# Shaping a nanobody against a probable molybdenum cofactor guanylyltransferase

The starting design was a 118-residue nanobody set against a probable molybdenum cofactor guanylyltransferase from Virgibacillus.

Target sequence: MDTCGVILSGGKSRRMGTNKSLLKIGNQTVINRIFFELMKVTNCLSIVTHQPQLYNDLPARFVTDRYQESGPLAGIEAALYYNKADVFIITACDMPFIQYPILQYMIDNLEDYDGVVPVYQTYMHPLAAVYKKSVLEEVQKQLDKGERKVTGFFEEMNIRFIHDFHGFPRDQVERHFFNMNTPEQYEHAKTMRLV

Starting nanobody: EVQLVESGGGLVQPGGSLRLSCAASGYTFSSSVYGWYRQAPGKGREFVAAISSSGSTDYADSVKGRFTISRDNSKNTVYLQMNSLRAEDTAVYYCAAWIYSDDGEPYWGQGTQVTVSS

Structure prediction before any mutation:
Amino acid sequence: MDTCGVILSGGKSRRMGTNKSLLKIGNQTVINRIFFELMKVTNCLSIVTHQPQLYNDLPARFVTDRYQESGPLAGIEAALYYNKADVFIITACDMPFIQYPILQYMIDNLEDYDGVVPVYQTYMHPLAAVYKKSVLEEVQKQLDKGERKVTGFFEEMNIRFIHDFHGFPRDQVERHFFNMNTPEQYEHAKTMRLV
Amino acid sequence: EVQLVESGGGLVQPGGSLRLSCAASGYTFSSSVYGWYRQAPGKGREFVAAISSSGSTDYADSVKGRFTISRDNSKNTVYLQMNSLRAEDTAVYYCAAWIYSDDGEPYWGQGTQVTVSS
Repeated sequence: MDTCGVILSGGKSRRMGTNKSLLKIGNQTVINRIFFELMKVTNCLSIVTHQPQLYNDLPARFVTDRYQESGPLAGIEAALYYNKADVFIITACDMPFIQYPILQYMIDNLEDYDGVVPVYQTYMHPLAAVYKKSVLEEVQKQLDKGERKVTGFFEEMNIRFIHDFHGFPRDQVERHFFNMNTPEQYEHAKTMRLV
Repeated sequence: EVQLVESGGGLVQPGGSLRLSCAASGYTFSSSVYGWYRQAPGKGREFVAAISSSGSTDYADSVKGRFTISRDNSKNTVYLQMNSLRAEDTAVYYCAAWIYSDDGEPYWGQGTQVTVSS
């Protein structure tokens, strides 16, 4: 089963006042950290971006949204449309510390489902999730209707929601699901990386 | 044409050391990311170590402290120094080069066998 790791670069975040993908934690940018982690569990790497020149140091396939101004769902569509893999690990730069053992766990739980979406502390993480290429047609239908919610295709598909992460060290799970959307969270992220 | 040739595998006793080499040709190395992967009989291929173009390294938990990845850009070669080898390290070791490509896939070497046995 061919698996592609996908990074949604997300270059429109206004809350941080900058492009989160290029923020440094230690000696690496956020996007470099995610790239490095995805190469551990995939045999294809793709970055969804309108500005591939920002990521010249990353040897990934660059693709761009086909549905203009349609949010992260359009990013998922572009990744699935252009890449030939069977399974896609979707990631975004608001989760800089994704953990490959947890990604593999989600892949292992895909089975006959169309996708696996983790739920942690009551929150769904559809942009840190695994989807089969089979969701592409429904994603396109939702985008054609003007839907922008990432979860807009879930009702028509068999999505498995995973709540249990007790098989992993607590610190590892906390790092994986750490969300970085504000300057305060970025300062916190810098202390978490020290290990 | 991109080519990767691994060498340095062999038979070694537990606690011993080996140094694997991956000689690369057919491309410009300034943006490459290298990985070492291994595959034991009857198992899937697993990540071992990676080195970025800037020299940043990462390791699987099972090899941290025992294995060291390095690169020599003047020789277009990547190394894996393996110390304190254990029976569970027995596998075919593959070098992979993540280089700019239209399909986003790495180039793979043919593999070199490492056997740890008393």

Numbering runs sequentially along each chain, without an antibody scheme. All structures and binding effects were computed, and none was measured.

The nanobody's CDR1, CDR2 and framework covered the target helix bearing F35, F36, M39 and K40, where binder D58 formed a salt bridge with K40. CDR3 lay along the neighboring loops and strands, with binder W98 against M39, L45 and P59.

## D to T at position 103

Binder D103, in CDR3, only grazed target C44 and R61. Given this replacement, the design was expected to surpass the starting nanobody in binding, and it became the current lead. Threonine grazed the same residues plus N83, which explained little. A neutral, branched side chain may have suited the loop's shape.

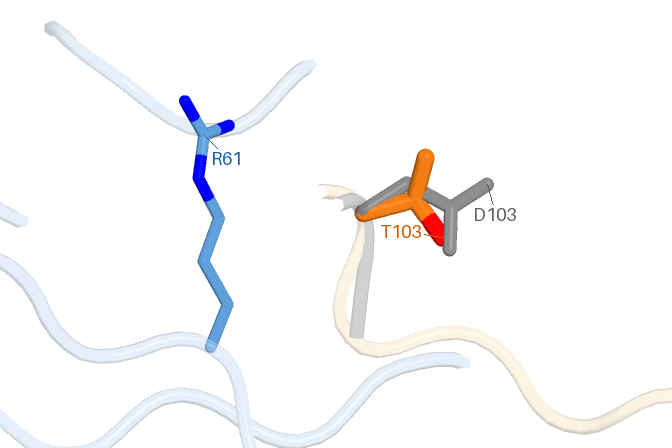
D to T at position 103 near target R61, with the old side chain gray, the new one orange and target residues blue. Each close-up shows one of several predicted models, with close polar atoms joined by dashes; the description keeps to bonds found in a majority of the models.

## T to S at position 103 and E to D at position 105

Binder T103 brushed target C44, R61 and N83, while E105 brushed N43 and C44. Shortening both brought a large predicted loss of binding, so the current lead stayed. Position 103 no longer reached N83, and binder W98 lost target N43. These small shifts hardly explained the drop, and neither replacement could be blamed alone.

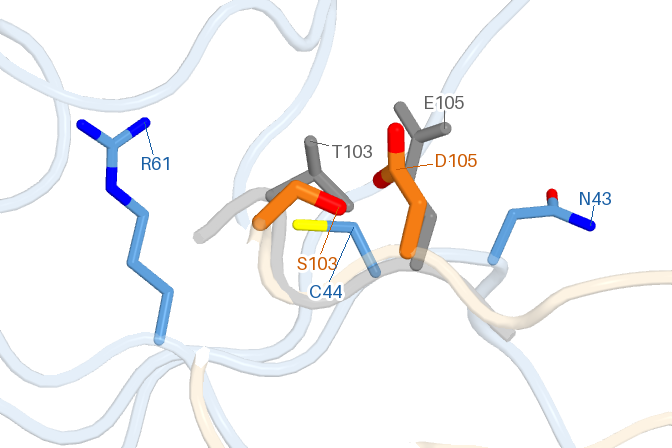
T to S at position 103 and E to D at position 105, with target N43, C44 and R61.

## W to V at position 98

Binder W98 lay against target M39, N43, C44, L45 and P59. The modeling suggested that valine greatly loosened binding, and it was not kept. The nanobody could not be placed reliably, probably because a small side chain could not span this largely nonpolar patch.

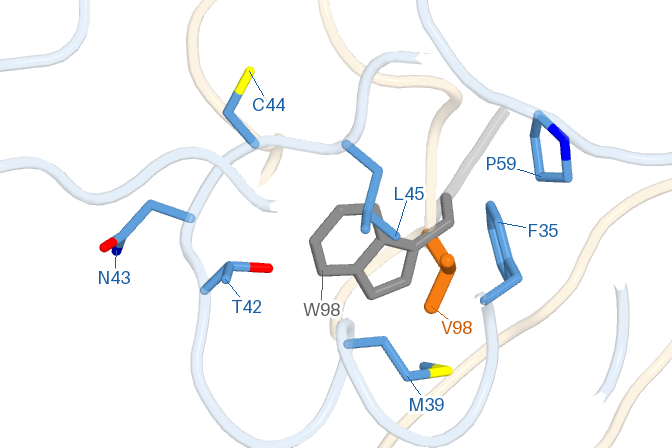
W to V at position 98, overlaid on the earlier pose, with target M39, L45 and P59.

## V to Y at position 33 and P to A at position 106

Binder V33, in CDR1, rested on target F35, F36, M39 and P59, while P106 just reached N43. With both replacements, the modeled complex seemed more tightly bound, and this design became the current lead.

Y33 extended across the hydrophobic patch to L58. A106 formed a backbone hydrogen bond with N43, plausibly using the amide hydrogen that proline lacks. Elsewhere, binder F47 met target Y100, and the binder's own Y100 left target F62. Either replacement, or both, could have supplied the gain.

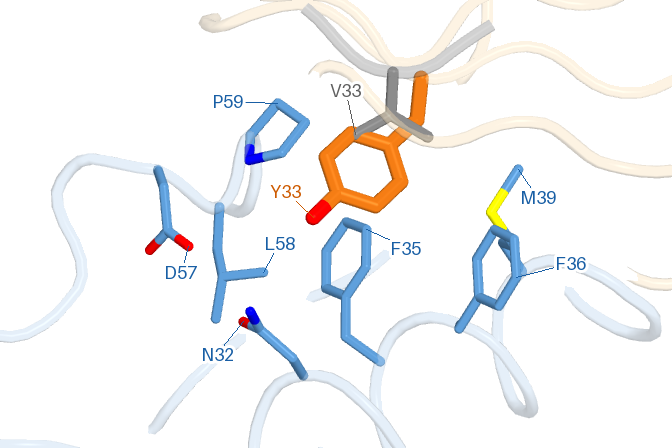
V to Y at position 33, with target F35, F36, M39, L58 and P59.

## W to I at position 98

Binder W98 now rested on target M39, L45 and P59. Given isoleucine, the design was expected to fall far short of the current lead, and it was dropped. Again no dependable pose emerged. Greasiness alone was apparently insufficient without tryptophan's broad, flat ring.

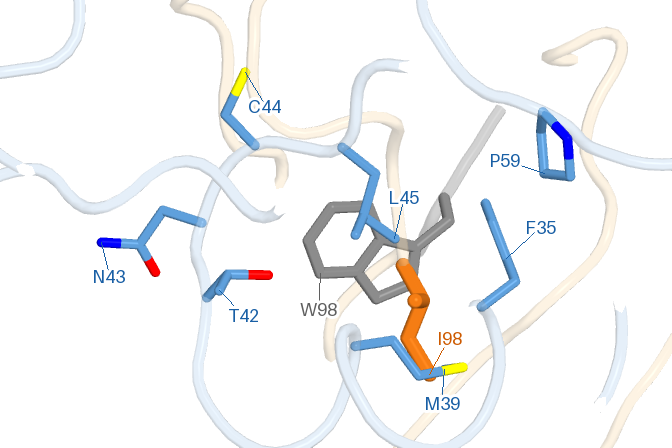
W to I at position 98, overlaid on the earlier pose, with target M39, L45 and P59.

## Y to V at position 100

Binder Y100 leaned on target N56 and P59 and hydrogen-bonded to the N56 backbone. The replacement made essentially no difference to predicted binding, so tyrosine stayed. Valine only skimmed P59, suggesting that the lost contacts had contributed little.

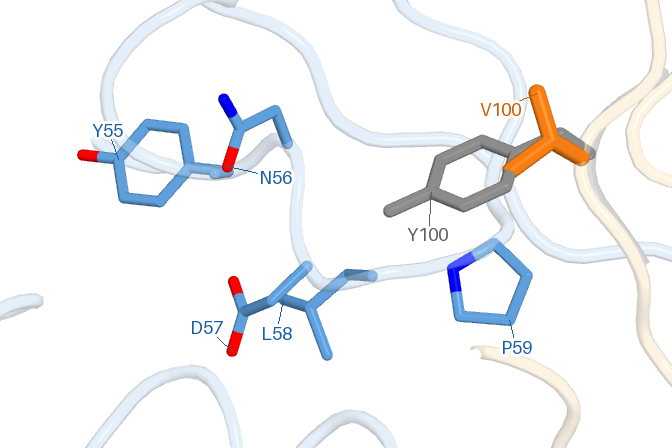
Y to V at position 100, with target N56 and P59.

## E to Y at position 105

Binder E105 lightly touched target N43 and C44. The modeled complex suggested that tyrosine left binding about unchanged, and the current lead remained. The ring settled against D2, N43 and C44 and hydrogen-bonded to D2. These gains may merely have offset the cost of displacing water from polar groups.

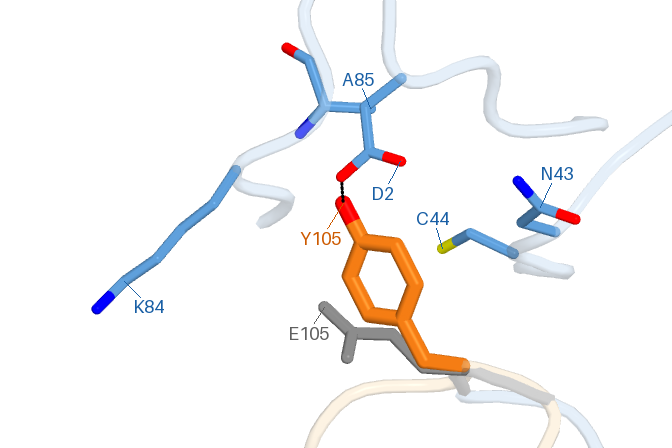
E to Y at position 105, with target D2, N43 and C44.

## S to I at position 56

Binder S56, in CDR2, made glancing contact with target Q28 and F36. With isoleucine, the complex was predicted to be more tightly bound, making this design the current lead. I56 nestled against N27 and Q28, probably covering surface beyond serine's reach. In CDR3, binder S101 met target F62, while D102 lost its backbone hydrogen bond to R61.

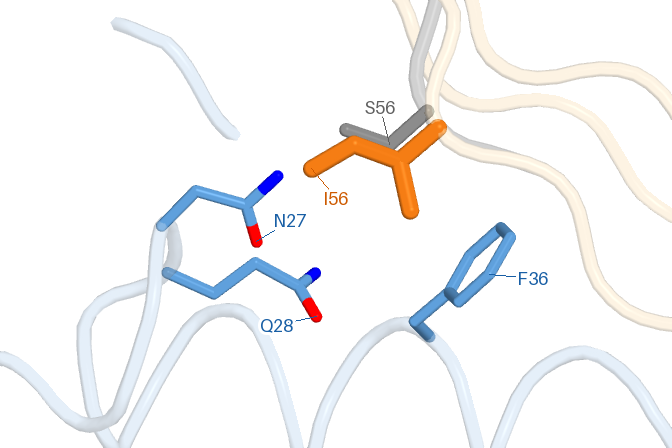
S to I at position 56, with target N27, Q28 and F36.

## Y to F at position 100 and G to A at position 104

Binder Y100 now only skimmed target P59, and G104 shared a backbone hydrogen bond with L45. Given both replacements, the design was expected to fall short of the current lead, and it was set aside.

F100 lay along N56 through P59, and A104 kept the bond while pressing on L45 and R61. However, binder S101 left target F62, and E105 left C44. The added methyl may have displaced the loop, though the two effects could not be separated.

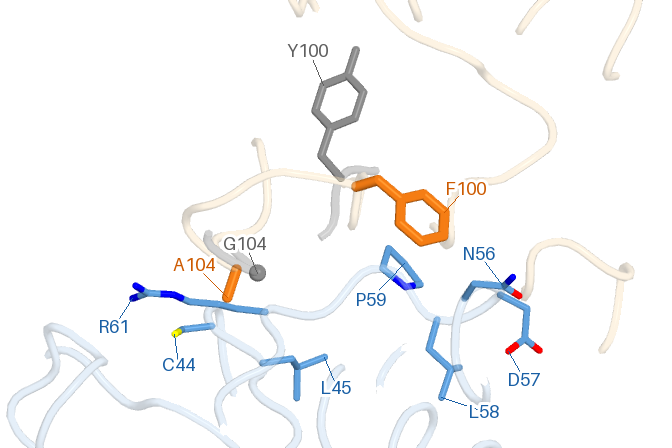
Y to F at position 100 and G to A at position 104, with target L45, N56 through P59, and R61.

## S to W at position 52

Binder S52 sat against target F36. Tryptophan brought a large predicted loss of binding and was rejected. It touched both F36 and Q28, but binder Y33, I56 and S101 lost target L58, N27 and F62, respectively. The bulky ring probably wedged its neighbors away.

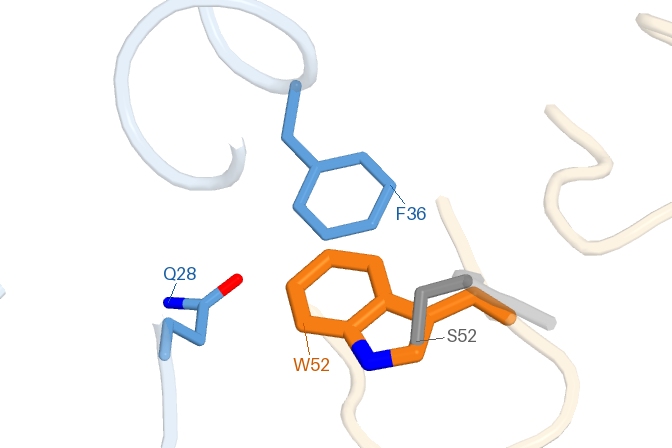
S to W at position 52, with target Q28 and F36.

## I to L at position 56 and G to S at position 104

Binder I56 rested on target N27 and Q28, and G104 was bonded to the L45 backbone. The modeled complex suggested that this pair greatly loosened binding, so the current lead stood.

L56 kept the same partners. S104 added hydrogen bonds to the backbone of L45, A60 and R61, and binder D102 regained R61, but Y33 lost target L58 and S101 lost F62. Crowding at position 104 was a plausible cause, although leucine could have contributed.

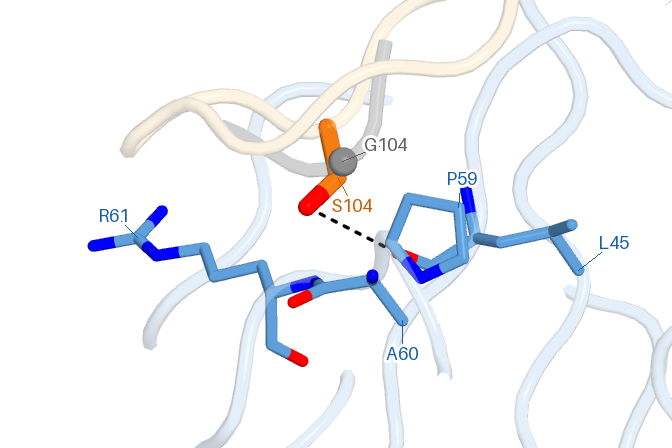
G to S at position 104, with target L45, A60 and R61.

## G to K at position 35

Binder G35 scarcely reached target M39. With lysine, the modeled complex seemed about as tightly bound, and glycine was retained. K35 hydrogen-bonded to N43 and the backbone of M39 and T42. Binder Y37, meanwhile, lost its own bond to M39 and its contact with K40, so gains and losses probably canceled.

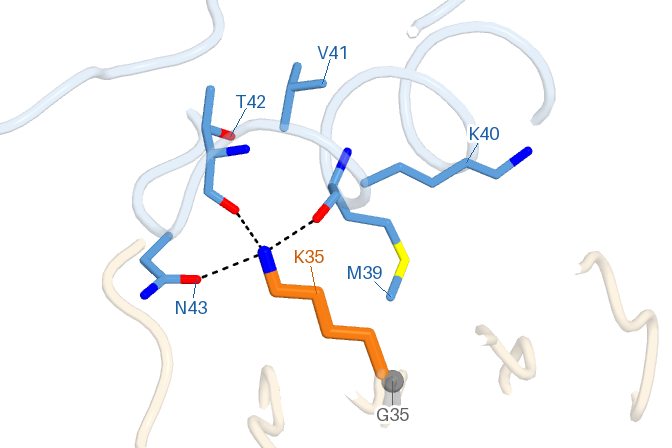
G to K at position 35, with target M39, K40, T42 and N43.

## S to N at position 31

Binder S31 brushed target D57. Given asparagine, the design was expected to roughly equal the current lead, which was kept. N31 only grazed N56, D57 and P59, consistent with a position at the rim of the interface.

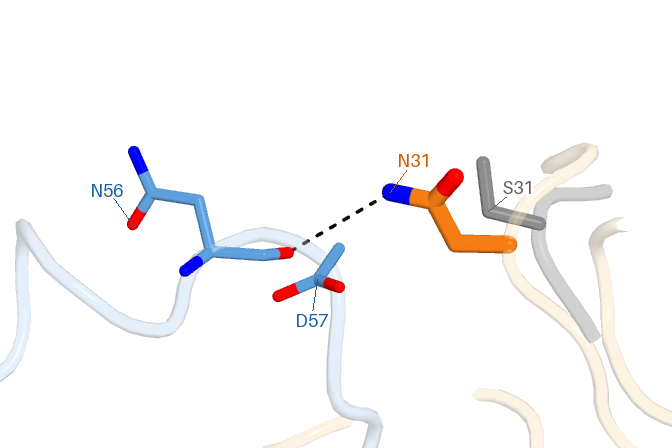
S to N at position 31, with target N56 and D57.

## G to Q at position 104

Binder G104 met target L45 backbone to backbone. Glutamine produced a large predicted loss of binding and was discarded. It preserved that bond and pressed against C44 and R61, while target F62 traded binder S101 for Y100. This lone replacement strengthened the inference that the loop needed glycine's small size or flexibility here.

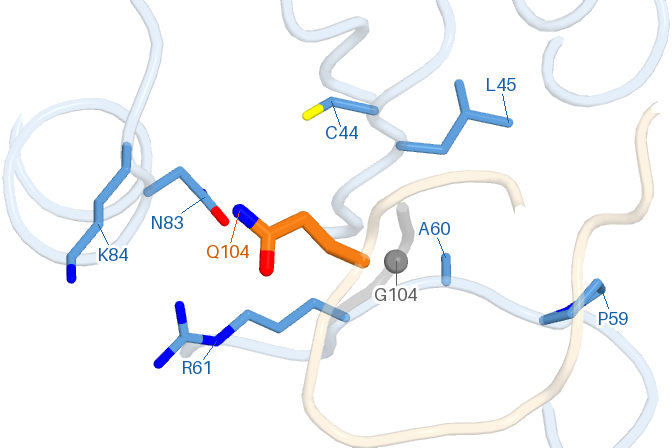
G to Q at position 104, with target C44, L45 and R61.

## Y to I at position 33 and Y to S at position 100

Binder Y33 covered target F35, F36, M39, L58 and P59, while Y100 skimmed P59. The modeled complex suggested that these replacements loosened binding, and neither was kept.

I33 no longer reached L58, S100 made only faint contacts, and framework Y37 and F47 lost target K40 and Y100, respectively. Since valine had been tolerated at position 100, the lost ring at 33 was the likelier cause, though this was not isolated.

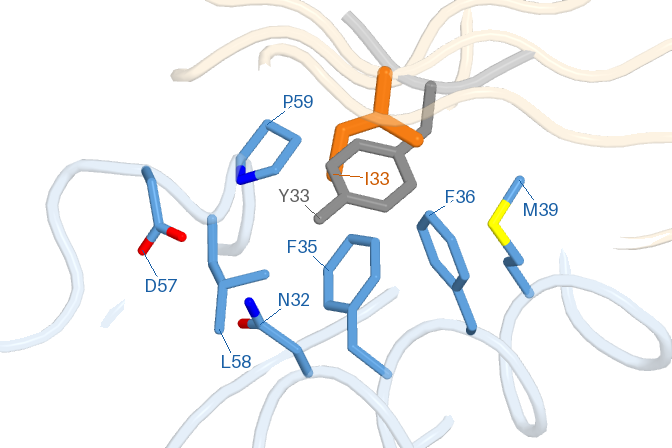
Y to I at position 33, with target F35, F36, M39, L58 and P59.

## What this target wants

The best design combined Y33, I56, T103 and A106. It was predicted to bind far better than the start, with a confidently modeled interface.

Final nanobody: EVQLVESGGGLVQPGGSLRLSCAASGYTFSSSYYGWYRQAPGKGREFVAAISSSGITDYADSVKGRFTISRDNSKNTVYLQMNSLRAEDTAVYYCAAWIYSDTGEAYWGQGTQVTVSS

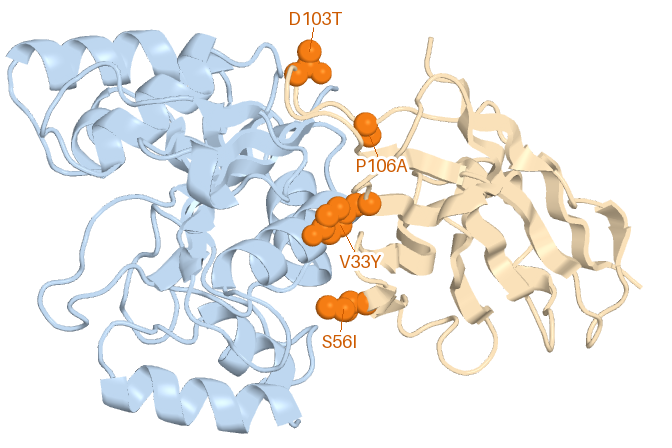
The final complex, with the target pale blue, the binder pale orange and the changed side chains as orange spheres.

The predictions favored broad aromatic rings over the target's hydrophobic patch: binder W98 on M39, L45 and P59, and probably Y33 on F35, F36 and L58. They also favored isoleucine at 56 against target N27 and Q28, threonine at 103, and CDR3 backbone bonds from G104 to L45 and probably A106 to N43. Binder Y37, F47 and D58 held the area around target K40 but were never varied.

Binder positions 31, 35, 100 and 105 each tolerated a lone replacement without predicted gain. The predictions argued against shrinking W98, adding bulk at 52, placing a side chain at 104, or shortening 103 and 105 together. Extra contacts seemed to offer little when they cost the fit already in place.